Binder mutations at the interface with a bacterial clan AA aspartic protease

The target is a clan AA aspartic protease from bacteria.

Target sequence: MGITYTTIRVRNPIEGTEPEEVEVKVDTGATMLVLPEEVVRRHRFPEVRRQTVMYADGRRAEKRVVGAVEVEVLGRKGWFEAVVEEKKDYGLLGAIVLEALDLIVEPRTKGLYPNPRSPEMPMAEIE

Starting binder sequence: SFLKELDEEEKKTDNKIIKRLVKLYKKFIRREIKEGKSEKELRSAVNLAKKTLRVVRRKIKRGEKNKLNQ

Backbone model:
């Protein structure tokens, strides 16, 4: 499986923080969005729960979950929850965001592109 | 009615994560209404929220809500 890194923009939509570009690994095997702890602190994303997560090797850990996180990627925008990553300086773009925003991981190139057949999706911003 | 659509999504699964997400999206929709957003803008926001809830519900049903990893 190829590994694709991309950049998303995140902000705290409740506090109105400035959008920040965050490097993420595109990971269809992960369920949730994951953000580095320093990003979470900069945007003051509030903790909404702790959640046991399971890694591919069967290892388990309890992690903080924060939200709402406004995510913009490839012109599509939505509100999500994120797991806080305390050890890495990049995040993960998981299945919930990918599926909710109808983003496609191209099988051959592993590139990310929006599904052209999406019905009405919120656009990034109004000018 | 927009808020009622979110309540209907909540009823499909008795799950605290779903309940909290519904509360979050209702807060967002109430704010957008108060700010005078158009019906088209509100419909788009509700459709996204419903899509997200359906995705999360599917992950819960499949036992996948806790998967983190590469």
């Amino acid at each position: 499986m190829g590994i694709t890194y991309t950049t998303i923009r995140v902000r705290n939509p409740i506090e109105g923080t400035e959008p920040e570009e965050v490097e993420v690994k595109v990971d269809t095997g992960a369920t949730m969005l994951v953000l580095p702890e320093e990003v979470v602190r900069r945007h003051r994303f509030p903790e909404v729960r702790r959640q046991t997560v399971m890694y591919a090797d069967g290892r388990r850990a309890e992690k903080r979950v924060v939200g709402a996180v406004e995510v913009e990627v490839l012109g599509r925008k939505g509100w999500f929850e994120a797991v806080v990553e305390e050890k890495k300086d990049y995040g993960l773009l998981g299945a919930i965001v990918l599926e909710a925003l109808d983003l496609i991981v191209e099988p051959r190139t592993k590139g990310l592109y929006p599904n052209p057949r999406s019905p009405e999706m919120p656009m990034a911003e109004i000018e | 009615s927009f808020l009622k659509e979110l309540d209907e999504e909540e009823k499909k699964t008795d799950n605290k994560i779903i309940k909290r997400l519904v509360k979050l999206y209702k807060k967002f929709i109430r704010r957008e209404i108060k700010e005078g957003k158009s019906e088209k803008e509100l419909r788009s926001a509700v459709n996204l929220a419903k899509k997200t809830l359906r995705v999360v519900r599917r992950k819960i049903k499949r036992g996948e809500k806790n998967k983190l990893n590469q």

All structures, and all verdicts on whether binding rises, falls or holds, are computed rather than measured.

Step 1. Is L24I+K59Q+L68V worth making in the starting binder? Result: Probably not; binding is predicted to fall sharply. Originally, binder L24 rests against target A68 and W79, K59 forms a salt bridge with target E99, and L68 lies against target V34, V53 and Y55. The variant cannot be placed reliably on the target. Losing the charge or the leucines' reach may matter, but no single mutation can be blamed.

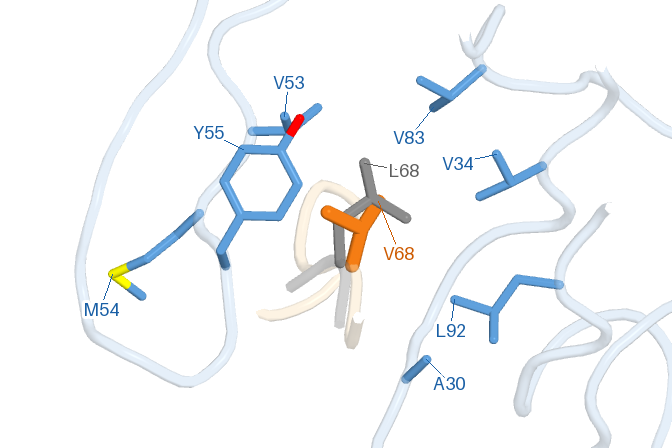
L68V near target V34, V53, M54 and Y55, with the old side chain gray, the new one orange and target residues blue. Throughout, dashed lines are the polar contacts of just the one model drawn; the description keeps to bonds found in a majority of the models.

Step 2. Does T52K impair the starting binder's predicted binding? Result: Yes, severely. Binder T52, in helix 3, sits against target F80. With lysine there, no dependable bound arrangement emerges, which suggests that a long, charged side chain fits poorly beside this aromatic surface. The start remains the best design so far.

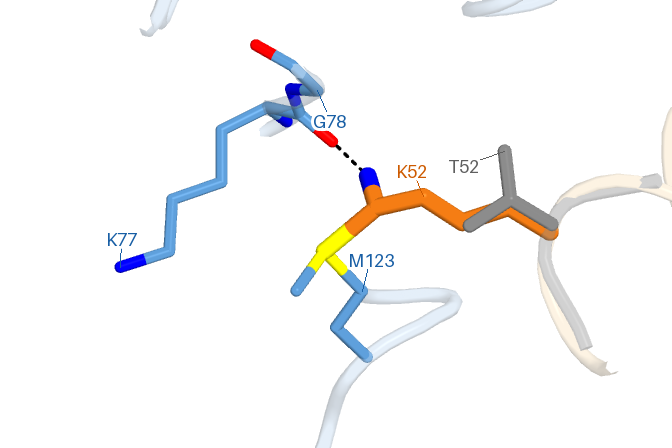
T52K, with the old binder overlaid on the new pose and target K77, G78 and M123 drawn.

Step 3. Is the K65F variant better, worse or a tie? Result: Far better, by prediction. Binder K65, in the loop after helix 3, hydrogen bonds to target Q51 through its backbone. F65 instead settles against target M32, Q51 and I96, and binder N66 gains packing with target Q51. The ring probably covers a largely nonpolar patch that lysine leaves unused. K65F is carried forward.

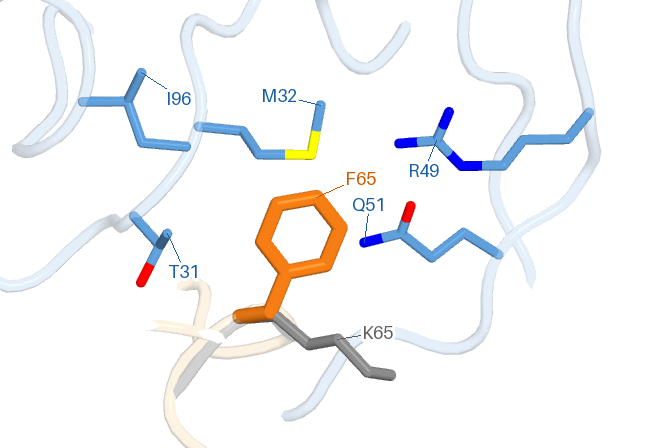
K65F with target T31, M32, R49, Q51 and I96.

Step 4. Is S44E+L48M+N69F expected to raise affinity? Result: No, predicted affinity drops below that of the best design so far. Binder position 44 loses contact with target P122, while position 48 keeps target L101 but loses A100 and P122. Binder position 69 trades target G29 for Y55. Thinner packing along helix 3 may outweigh the new aromatic contact. The set is dropped.

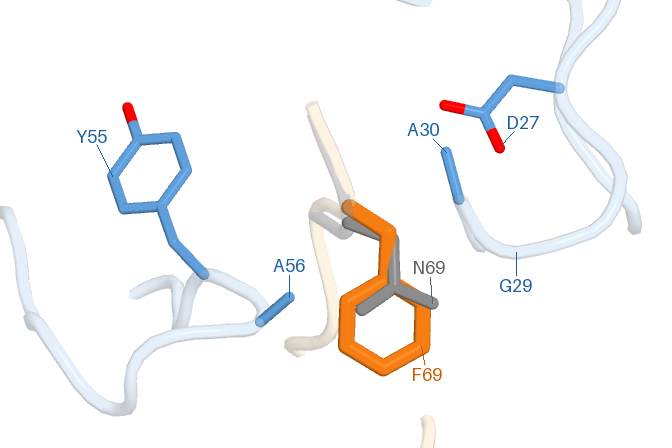
N69F with target D27, G29, Y55 and A56.

Step 5. Would K67S+Q70F be worthwhile? Result: Probably not; weaker binding is predicted. Binder position 67 keeps its backbone hydrogen bond to target T31. Binder Q70 hydrogen bonds to target K25, whereas F70 lies against target V34, Y55, E85, K88 and L92. Despite the broader packing the pair is set aside, and the contacts do not clearly explain the decline.

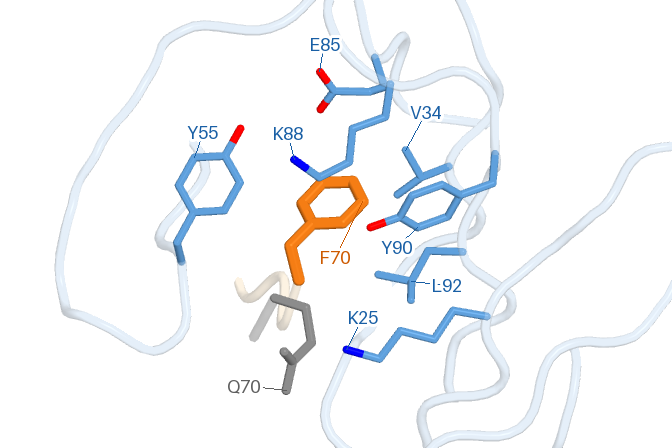
Q70F with target K25, V34, Y55, K88 and L92.

Step 6. Does I17K+S44D+N69E harm predicted binding? Result: Yes, greatly. Binder I17 leans on target R49 and binder S44 on target P122, but their replacements only graze the target. Binder E69 leaves target G29 for salt bridges with K25 and K88, while binder R20 loses its bridge to target E81. Placing lysine beside the positive target R49 is one plausible cost. None of these mutations is kept.

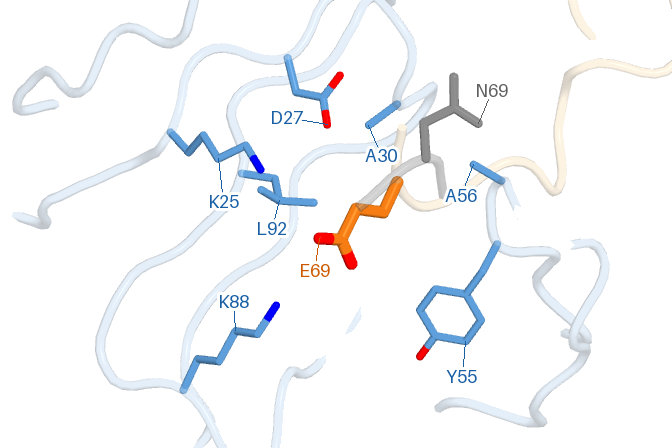
N69E with target K25, D27, Y55 and K88.

Step 7. Better, worse or tie: which describes R31L+L48V+K61E? Result: Better, as computed. Binder R31 hydrogen bonds to the backbone of target P13 but sits near the like-charged target R11; leucine removes both the bond and the charge. Binder V48 keeps target L101 and exchanges A100 and P122 for M121. Position 61 makes no lasting contact either way. Elsewhere, binder I29 reaches target W79, and binder E32 pairs with target K77, though near target E70. Relieved repulsion or a better fit could explain the gain. All three mutations join K65F.

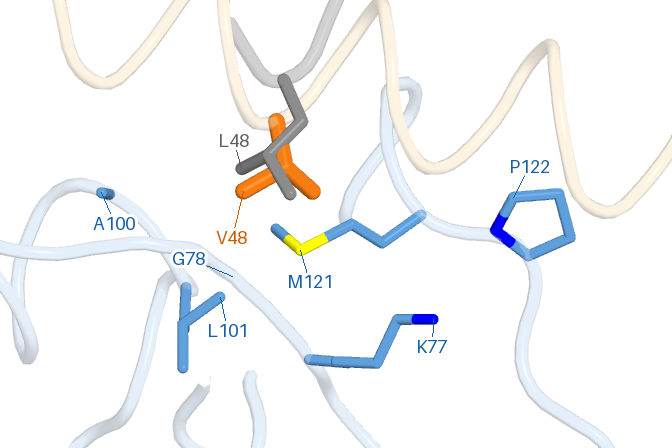
L48V with target A100, L101, M121 and P122.

Step 8. Does R20G+N69S bring a predicted gain in affinity? Result: No, it is about level with the new best design so far. Glycine removes binder R20's packing against target V48, and binder L24 loses target A68. Binder S69 hydrogen bonds to target D27, replacing contact with target G29. These effects may be small or may cancel. The pair is not kept.

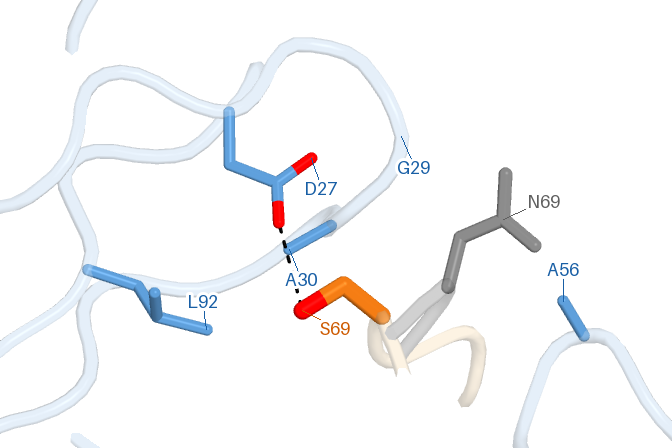
N69S with target D27, G29 and A30.

Step 9. Is I17T+L24F+F28I worth adding? Result: Probably not; binding is expected to weaken. Binder T17 only skims target R49, where isoleucine packs. Binder F24 adds target I14 and W79 to its A68 contact, but position 28 gives up target I14 and A68, and binder I29 and E32 stop packing with target W79. Moving the ring along helix 2 may unsettle this patch, although I17T could also contribute. The set is discarded.

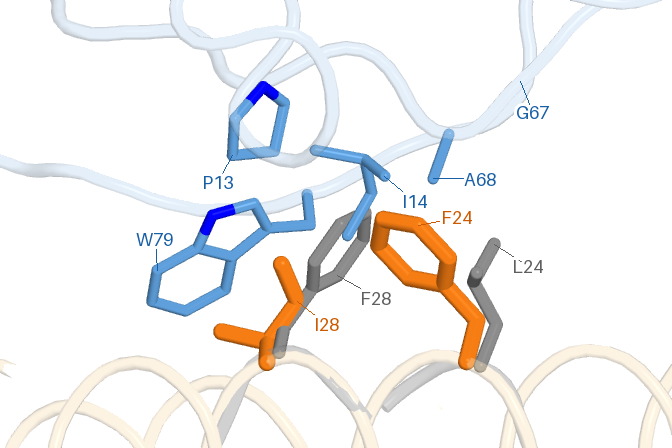
F28I+L24F with target P13, I14, A68 and W79.

Step 10. Does I17E+V48D impair modelled binding? Result: Yes, it does. Binder E17 retains packing with target R49 and adds a salt bridge to it, but lies near the negative target E81. Binder D48 abandons target L101 and M121 for a bridge to R117, and binder N66 loses its hydrogen bond to target Q51. The new ion pairs apparently do not repay these costs, and neither mutation is kept.

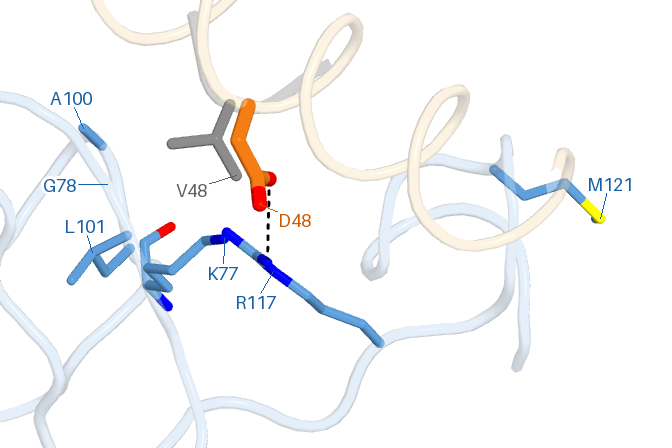
V48D with target L101, R117 and M121.

Step 11. Does L21K+K37R rate as better, worse or a tie? Result: Worse, by prediction. Binder L21 packs against target E81, and lysine turns that into a salt bridge. Binder K37 is already near the positive target K77, and arginine approaches target R11 as well. Lost nonpolar packing, added repulsion or both may be responsible. The pair is dropped.

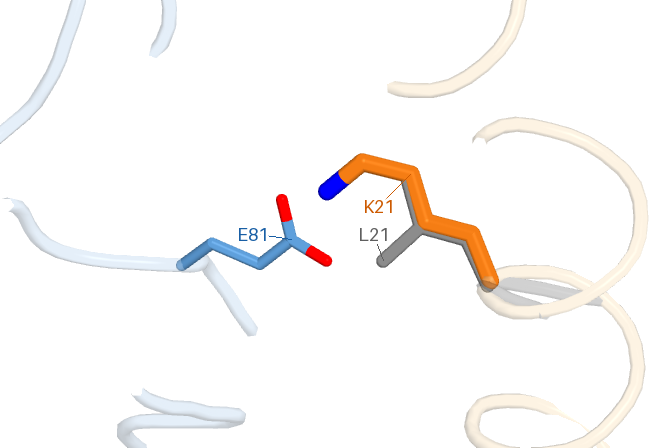
L21K with target E81.

Step 12. Is T52L+E64T+L68M predicted to increase affinity? Result: No, computed affinity falls. Binder L52 adds target I96 to its F80 contact, and position 64 keeps its backbone hydrogen bond to target T31. Binder M68 preserves leucine's contacts and also reaches target V34, V83 and the A56 backbone. However, binder F28 loses target P13, I14 and A68. Extra bulk at position 52 may displace helix 2, though this step does not isolate it. Nothing is carried forward.

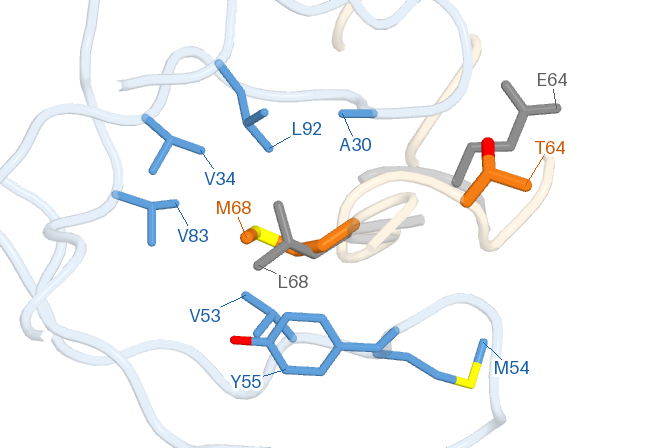
L68M+E64T with target V34, V53, M54, Y55 and V83.

Step 13. Is F28L+T52S worth making? Result: Probably, yes. A gain in binding is predicted. Binder L28 keeps target P13, I14 and W79 while releasing A68. Binder S52 only brushes target F80, where threonine packs, and binder K59 loses its salt bridge to target E99. The contacts alone do not explain the gain; smaller side chains may let the helices seat more comfortably. Both mutations enter the best design so far.

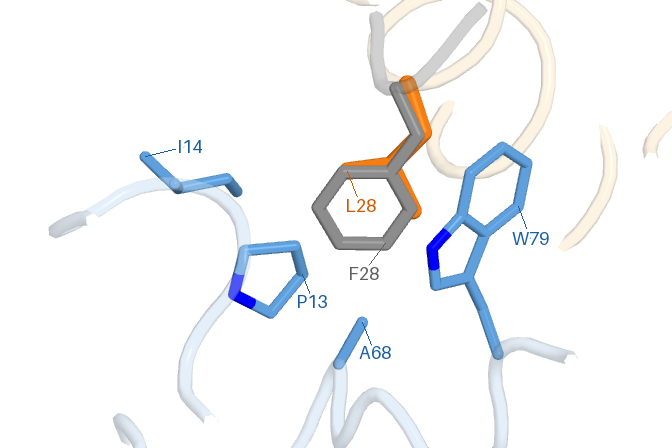
F28L with target P13, I14, A68 and W79.

Step 14. Does E32A+R58L weaken predicted binding? Result: No; it is left about intact. Alanine removes binder E32's salt bridge with target K77 and its packing with target W79, but also its likely repulsion from target E70, so the effects may balance. Binder position 58 has no steady partner before or after. The pair is not adopted.

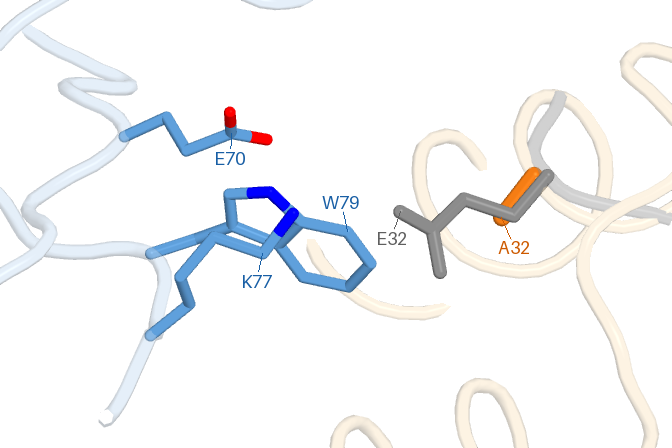
E32A with target E70, K77 and W79.

Step 15. Is L24V+N47Y better, worse or a tie? Result: Roughly a tie, as computed. Shortening binder L24 to valine loosens its contact with target A68. Binder N47 has no regular partner, whereas Y47 hydrogen bonds to target D102 and lies along target P119, E120 and M121. A gain there could offset a loss at position 24, or neither may matter much. The best design so far stands.

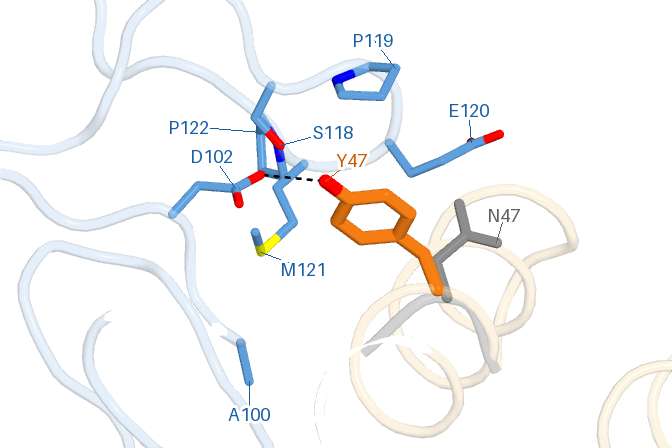
N47Y with target D102, P119, E120 and M121.

Step 16. Is L31F+Q70S expected to improve affinity? Result: No, predicted affinity is essentially unchanged. Binder position 31 only grazes target P13 and I14 with either side chain. Binder Q70 makes faint contacts, while S70 rests on target L92; binder E32 also loses its bridge to target K77. Both mutated sites seem peripheral in this design, and neither mutation is kept.

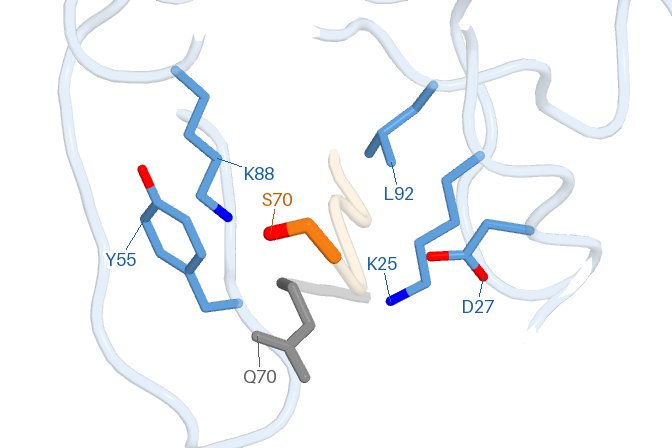
Q70S with target K25, D27, Y55 and L92.

Step 17. Would E32M be worth it? Result: Not for binding; little change is expected. Methionine preserves binder E32's packing with target W79 while removing both the attraction to target K77 and the like-charge approach to target E70. As in step 14, the charge seems to offer little net benefit. E32 stays.

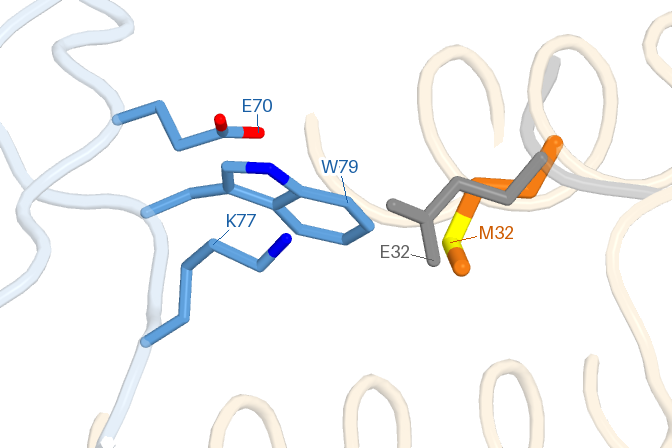
E32M with target E70, K77 and W79.

The best design overall comes from step 13. It carries F28L+R31L+L48V+T52S+K61E+K65F and is predicted to bind far better than the start, with a confidently modelled interface.

Final binder sequence: SFLKELDEEEKKTDNKIIKRLVKLYKKLIRLEIKEGKSEKELRSAVNVAKKSLRVVRRKIERGEFNKLNQ

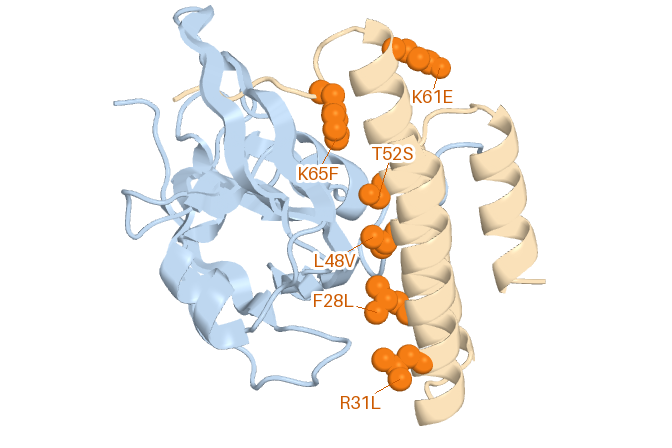
The final complex, with the target pale blue, the binder pale orange and side chains that differ from the start as orange spheres.

The predictions most clearly favor phenylalanine at binder position 65, against target M32, Q51 and I96; this is the only gain traced to a single mutation. The surrounding loop hydrogen bonds through its backbone to target T31 and M54, and sets binder L68 against target V53 and Y55. Both sets that replace this leucine fare worse.

Along the helices, the evidence comes mostly from combined mutations. In binder helix 3, the predictions favor a compact nonpolar residue at 48, such as valine beside target L101, and a small one at 52, such as serine near target F80. In helix 2, they favor leucine at 28 against target P13, I14 and W79, an uncharged residue at 31, and the retention of I17 and L21 against target R49 and E81. Binder position 32 is tolerant.

The predictions argue against long or bulky side chains at binder position 52, and against replacing the nonpolar residues at 17, 21 or 48 with charges, even where a salt bridge forms. Variants with phenylalanine at 69 or 70 also fall behind, so added contacts alone are a poor guide to predicted binding.